# Substitutions in a nanobody designed against primosomal replication protein N

The target is primosomal replication protein N from Pseudomonadota, possibly a single domain of it: MSRRTLGTNLLVIDGEVVQIETLRYTPAGIPLLSFVLRHLSEQVEAGMQRRVECDVNAMVMGPLAEKSQSIKVGEFVKASGFLAKRSLKSTQLVMHINTLDAI

The starting binder is a nanobody (VHH): QVQLVETGGGLVQAGGSLRLSCAASGNTSFLLMMGWFRQAPGKQRELVAAIYVNGRIDYADSVKGRFTISRDNTKGSVYLQMNSLKPEDTAVYYCAAILFDDEGEVVDYWGRGTQVTVSS

This is the structural model for those sequences.
């Protein structure tokens, strides 16, 4: 049933595409693209510089997925979206892409 | 397990309006998208409008500017406001939901459909 949906969940991150799956379609015919972003940055935490490296599993649906299928491994992108589990049993997070731009 | 029930179809004159409603029940915790599809006799089912969990909305080119999809987050209902209806819009309209199942696979659920008939 309906729930409050006012929680904040926003991720903005850039990275290199290190894996990308072939564009596929749900049974309903909605385009779906999955890929992995490798993020590298230096961040300041409590006044100290720290190096950050992580891989982010990402997915995009709809026309943006079709527009993005030409992205190749090795390209750098900037993405925005939100994080969610794939299922109740999963320990993996997936970034659901709202925007995706080559940089 | 998700059940979808469409209401609001009917017969309308060209130029008229209809509002379709889709009520969802069951577990929608891993919802990815809800939307409306239509199928006219002898044609393949086509997407009409989609609203994604991230808030993005897509429309088929043939309905842009005439149809508006919206969602009531408190009820989990999805609506399709159809204005300036044309005979070409005559079809059975289906509500659909796409979500992750318990194993993390992308699955879709469909309503039984509601008939929209636009007379010339």
């Amino acid at each position: 049933m309906s729930r409050r949906t006012l929680g904040t969940n926003l991720l903005v991150i850039d990275g290199e595409v290190v894996q990308i799956e072939t564009l596929r379609y749900t049974p309903a015919g909605i385009p779906l693209l999955s890929f992995v972003l490798r993020h590298l940055s230096e961040q300041v935490e409590a006044g100290m510089q720290r190096r950050v490296e992580c891989d982010v599993n990402a997915m995009v649906m709809g026309p943006l997925a079709e527009k993005s299928q030409s992205i190749k491994v090795g390209e750098f992108v900037k993405a925005s979206g939100f994080l969610a589990k794939r299922s109740l049993k999963s320990t993996q997070l997936v970034m659901h892409i709202n925007t995706l731009d080559a940089i | 397990q998700v059940q979808l029930v469409e209401t609001g179809g009917g017969l309308v004159q060209a130029g008229g309006s209809l509002r379709l409603s889709c009520a969802a029940s069951g577990n929608t915790s891993f919802l990815l998208m809800m939307g409306w599809f239509r199928q006219a006799p002898g044609k393949q089912r086509e997407l009409v409008a989609a609203i994604y969990v991230n808030g993005r909305i897509d429309y088929a080119d043939s309905v842009k500017g005439r149809f508006t999809i919206s969602r009531d987050n408190t009820k989990g209902s999805v609506y399709l406001q159809m204005n300036s209806l044309k005979p070409e819009d005559t079809a059975v309209y289906y509500c659909a939901a796409i979500l992750f199942d318990d194993e993390g696979e992308v699955v879709d659920y469909w309503g039984r459909g509601t008939q929209v008939t636009v007379s010339s």

The site combines strands and loops. One side comprises target residues Thr26, Pro27, Ala28 and Ile30, which meet the binder's framework and its CDR1 and CDR3 loops. Met59, Met61 and Phe82 offer hydrophobic surface, and a target loop around Arg86 faces CDR1 and CDR3.

All structures and binding changes are computed predictions, not measurements. Nanobody residues are numbered sequentially, and every substitution is in the binder.

## 1. Aspartate 108 to proline

Asp108, in CDR3, rests against target Pro27. The mutant is predicted to bind worse and is dropped. Its placement on the target is uncertain, but losing the carboxylate or constraining the backbone could explain the decline.

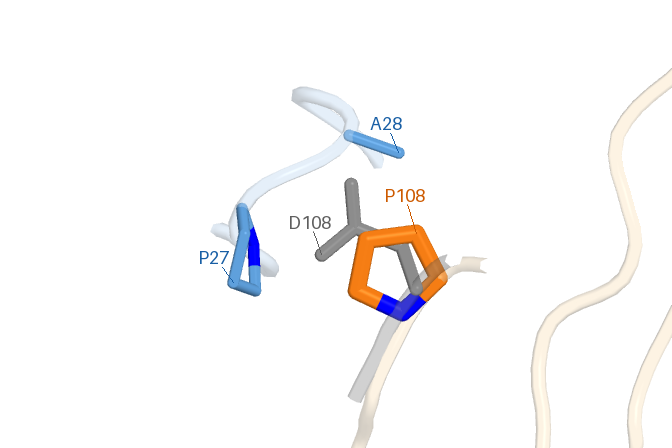
Aspartate 108 to proline beside Pro27 and Ala28, with the old side chain gray, the new one orange and target residues blue. Here and below, any dashes link polar atoms that lie close in one sampled model; the description keeps to bonds found in a majority of the models.

## 2. Valine 106 to tryptophan

Val106, also in CDR3, touches target Thr26. The computed verdict is that tryptophan destabilizes binding. No reliable complex emerges, and the indole may be too bulky for this position.

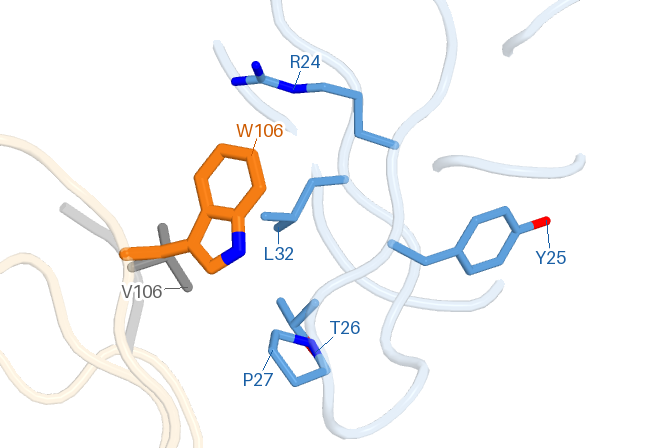
Valine 106 to tryptophan near target Arg24, Thr26, Pro27 and Leu32.

## 3. Tyrosine 52 to valine

Tyr52 of CDR2 lies against target Met61. Taken alone, valine is expected to bind less tightly than the working design, the best so far. The binding geometry is unresolved, though a short side chain plausibly covers less of the methionine than a ring does.

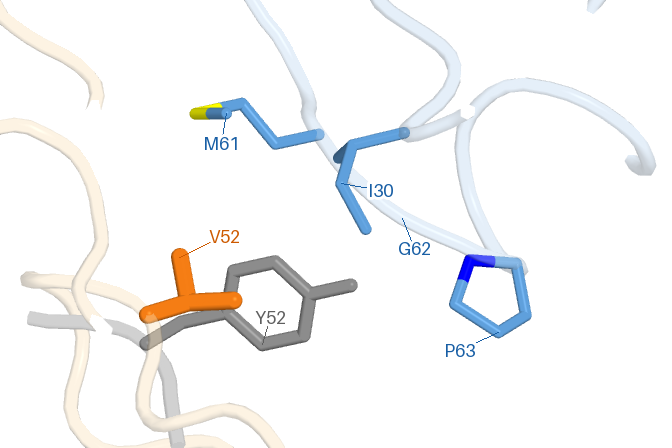
Tyrosine 52 to valine near target Ile30, Met61, Gly62 and Pro63.

## 4. Valine 53 to tryptophan

Val53, in CDR2, contacts target Phe82. The prediction is that tryptophan reduces binding. The mutant cannot be positioned with confidence, and crowding may outweigh any benefit of pairing two aromatic rings.

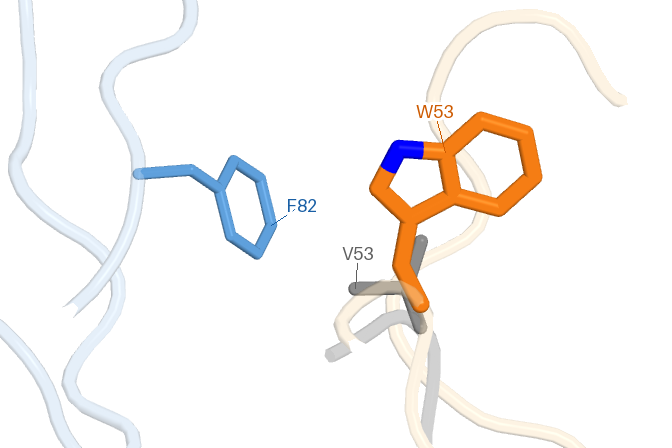
Valine 53 to tryptophan beside target Phe82.

## 5. Methionine 33 to leucine

Met33 of CDR1 sits against target Ile30. With leucine, the modelled binder holds the target more loosely. There are no dependable contacts to inspect, but a branched side chain may fit less readily than flexible methionine.

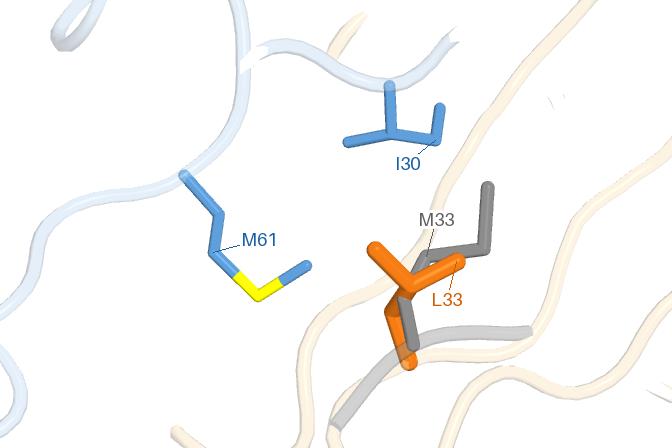
Methionine 33 to leucine near target Ile30 and Met61.

## 6. Arginine 56 to asparagine

Arg56, in CDR2, hydrogen bonds to the backbone of target Met61. This mutant is predicted to bind better and becomes the working design.

Asn56 gives up that bond and only grazes target Asn98. Elsewhere, binder Leu32 gains contact with target Met59 and binder Tyr52 with target Ile30, while binder Asn54 leaves target Phe82. The benefit may be indirect, with removal of the long, charged side chain letting nearby hydrophobic residues settle.

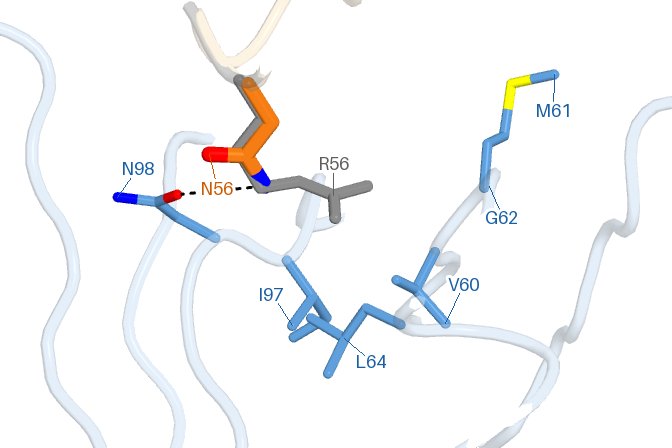
Arginine 56 to asparagine near target Met61, Gly62, Ile97 and Asn98.

## 7. Aspartate 58 to leucine

Asp58 of CDR2 leans on target Pro63. Leucine is predicted to weaken binding greatly and is discarded. Although a hydrophobic group might seem suited to proline, the model finds no convincing arrangement. The original contact does not explain so large a loss.

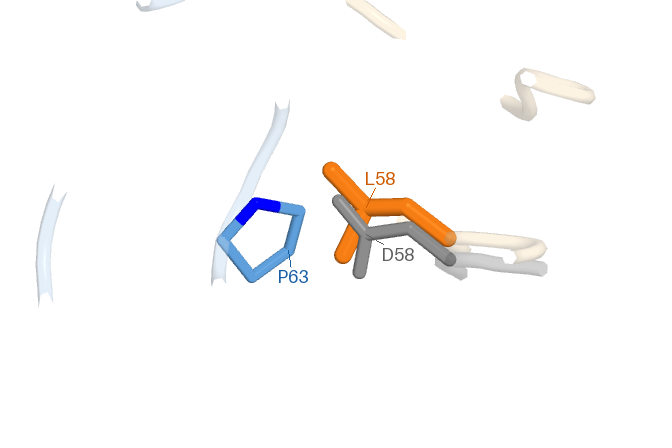
Aspartate 58 to leucine beside target Pro63.

## 8. Aspartate 102 to threonine

In the working design, Asp102 of CDR3 makes only marginal contact with target Ser87. Computationally, threonine is about neutral for binding, so aspartate stays. Thr102 hydrogen bonds to Ser87 through its own backbone, which suggests that side-chain identity matters little here.

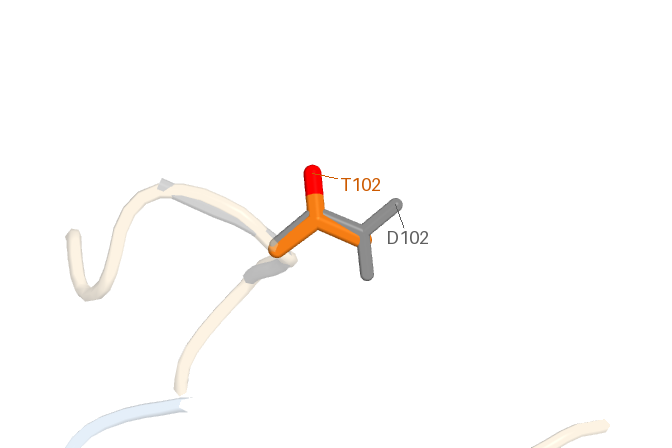
Aspartate 102 to threonine, with no target residue near enough to be drawn.

## 9. Leucine 32 to isoleucine

Leu32 of CDR1 now bridges target Met59 and Met61. On its own, isoleucine is expected to bind far less tightly than the working design. No trustworthy docking results. Because the two residues are isomers, shape is the likely cause: branching next to the backbone may spoil the fit or disturb the loop.

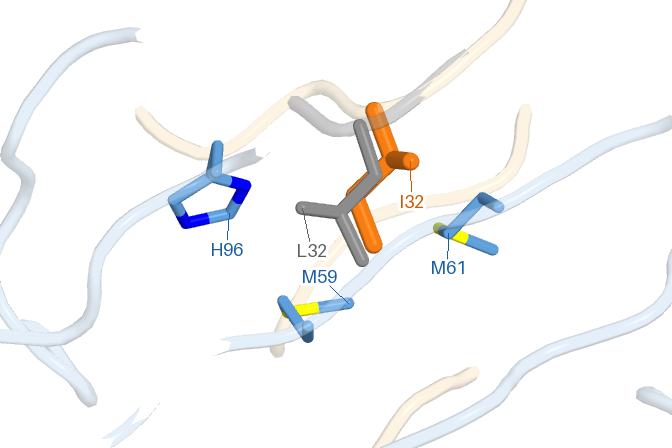
Leucine 32 to isoleucine near target Met59, Met61 and His96.

## 10. Glycine 104 to leucine

Gly104, in CDR3, forms a backbone hydrogen bond to target Arg86. Leucine reduces predicted binding and leaves the binder's position in doubt. The loop may need a conformation, or a close approach, that glycine permits and leucine does not.

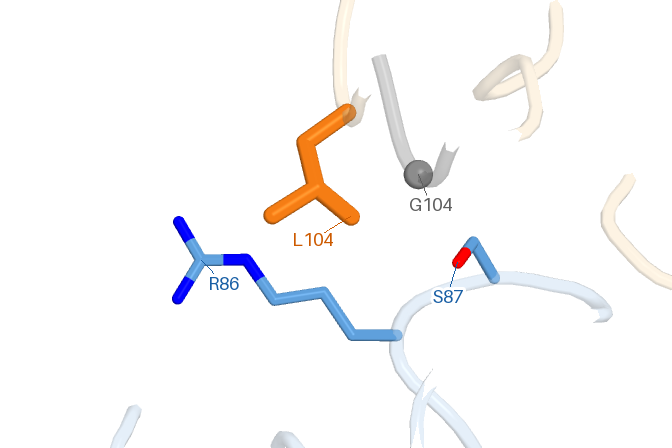
Glycine 104 to leucine near target Arg86 and Ser87.

## 11. Phenylalanine 100 to glutamine

Phe100 of CDR3 lies against target Met59 and Arg86. The glutamine mutant binds more loosely in the model. Gln100 loses Met59 and merely brushes Arg86, and binder Phe30 also loses contact with that arginine. The ring probably supplies a broad nonpolar face that a flexible amide cannot replace.

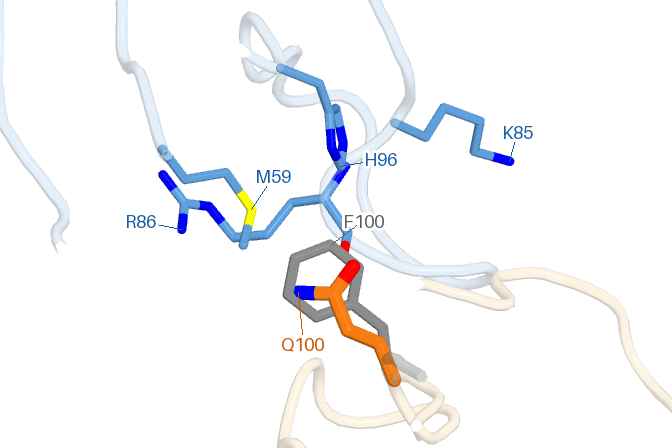
Phenylalanine 100 to glutamine near target Met59, Lys85, Arg86 and His96.

## 12. Aspartate 108 to glutamate

In the working design, Asp108 touches target Pro27 and hydrogen bonds to the backbone of Ala28. Glutamate is predicted to bind better and is carried forward alongside Asn56.

Glu108 retains both interactions, adds a hydrogen bond to target Thr26 and packs against Ala28. The extra methylene apparently extends the reach of the same charged group. This fits the earlier proline result, since proline has no side-chain hydrogen-bonding group.

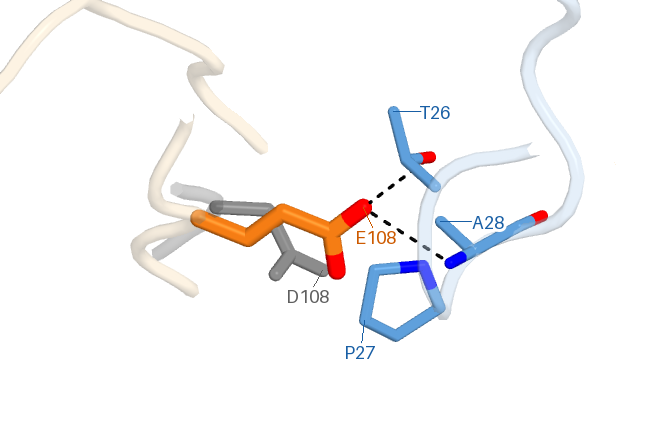
Aspartate 108 to glutamate beside target Thr26, Pro27 and Ala28.

## 13. Asparagine 54 to valine

Asn54 of CDR2 hydrogen bonds to the backbone of target Ile97 and contacts Asn98. The valine mutant is predicted to bind much better and is kept as the working design.

Val54 nestles against target Phe82, His96, Ile97 and Asn98. Binder Asn56 now packs against Asn98 and hydrogen bonds to its backbone, and binder Glu103 gains a salt bridge with target Lys89. A compact hydrophobic group probably suits this patch better than an amide, which is costly to strip of water. The additional polar contacts may also contribute.

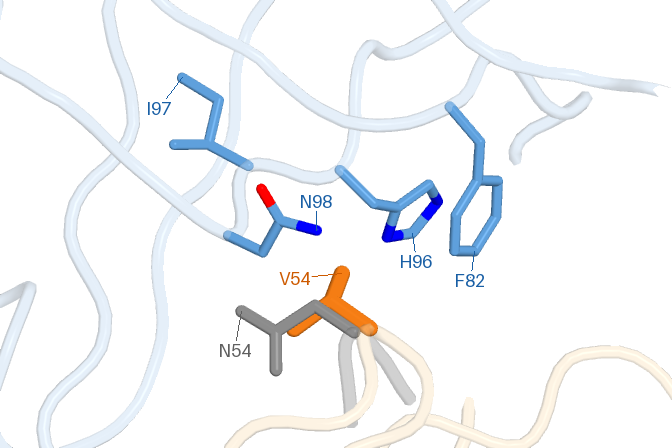
Asparagine 54 to valine among target Phe82, His96, Ile97 and Asn98.

## 14. Tyrosine 52 to leucine

Tyr52 now spans target Ile30, Met61, Gly62 and Pro63. The computed effect of leucine is strongly destabilizing for binding. Leu52 keeps only Met61. Together with the valine mutant, this suggests that the surface needs the reach and breadth of the ring, beyond hydrophobicity alone.

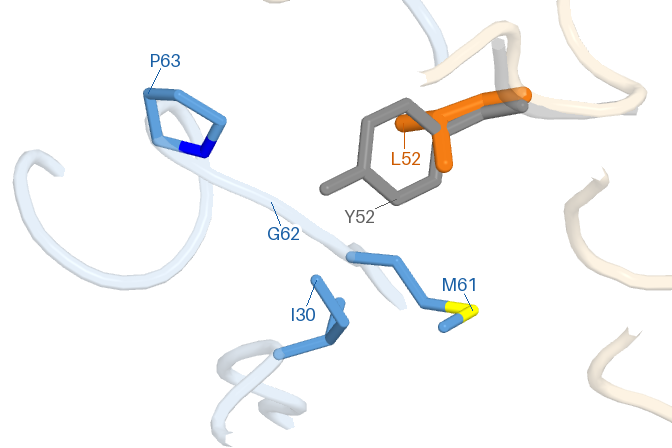
Tyrosine 52 to leucine near target Ile30, Met61, Gly62 and Pro63.

## 15. Valine 106 to glycine

Val106 now lightly touches target Arg24, Thr26 and Leu32. Taken alone, glycine is expected to bind less tightly than the working design. Gly106 makes no consistent target contact, and the salt bridge from binder Glu103 to target Lys89 disappears. Valine may therefore help hold CDR3 in shape despite its light contacts.

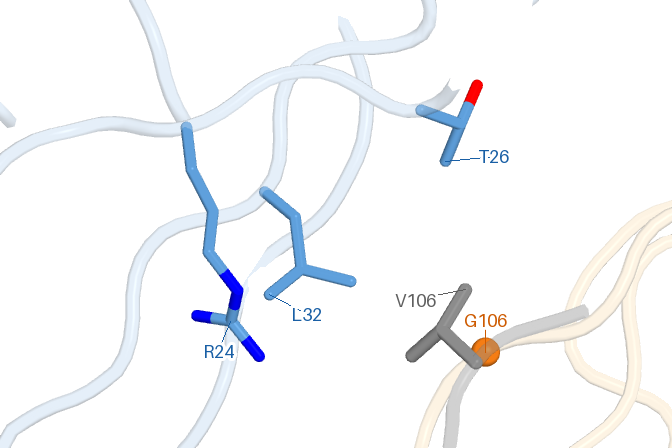
Valine 106 to glycine near target Arg24, Thr26 and Leu32.

## 16. Valine 106 to isoleucine

The same lightly engaged Val106 is lengthened by one carbon. Predicted binding is essentially unchanged, and valine is retained. Ile106 sits more firmly against target Thr26 and Leu32, without evident benefit. Given the tryptophan and glycine results, a medium-sized branched residue seems to suffice.

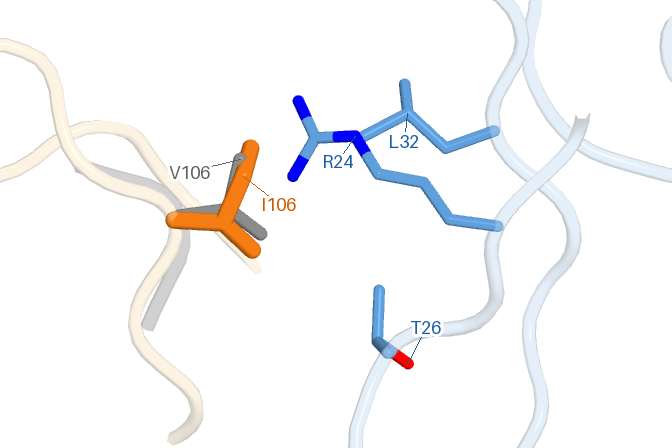
Valine 106 to isoleucine near target Arg24, Thr26 and Leu32.

## Final design and preferences of the site

The best design overall is mutant 13, which combines arginine 56 to asparagine, aspartate 108 to glutamate and asparagine 54 to valine: QVQLVETGGGLVQAGGSLRLSCAASGNTSFLLMMGWFRQAPGKQRELVAAIYVVGNIDYADSVKGRFTISRDNTKGSVYLQMNSLKPEDTAVYYCAAILFDDEGEVVEYWGRGTQVTVSS

Its interface is modelled with confidence, and it is predicted to bind far better than the starting nanobody.

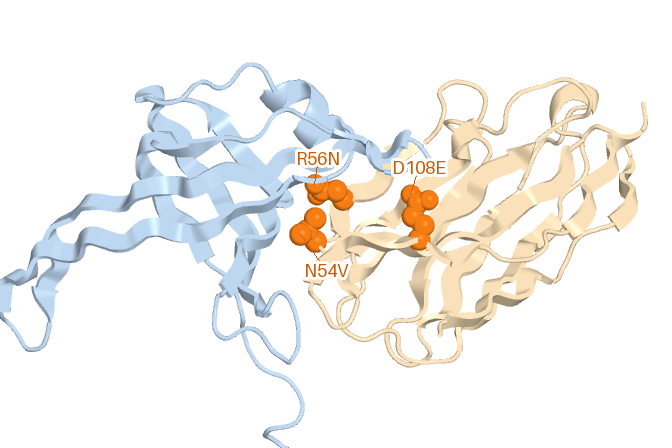
The whole final complex, with the target pale blue, the binder pale orange and side chains that differ from the start as orange spheres.

The predictions favor closely fitted hydrophobic groups on the binder: Leu32 across the target's Met59 and Met61, Met33 against its Ile30, and valines at 53 and 54 beside its Phe82. Aromatic rings are preferred at binder positions 52 and 100, and valine or isoleucine at 106. Binder Phe30, Phe37, Leu47, Ile98 and Trp110 also contact the target, but their preferences are untested.

Among polar binder residues, the predictions favor glutamate at 108 to reach the target's Thr26 and Ala28, asparagine over arginine at 56, and aspartate over leucine at 58. Position 102 accepts aspartate or threonine. They argue against tryptophan at 53 or 106, isoleucine at 32, leucine at 33, proline at 108 and glycine at 106, as well as giving up either the ring at 52 or that at 100, or placing leucine where Gly104 meets the target's Arg86.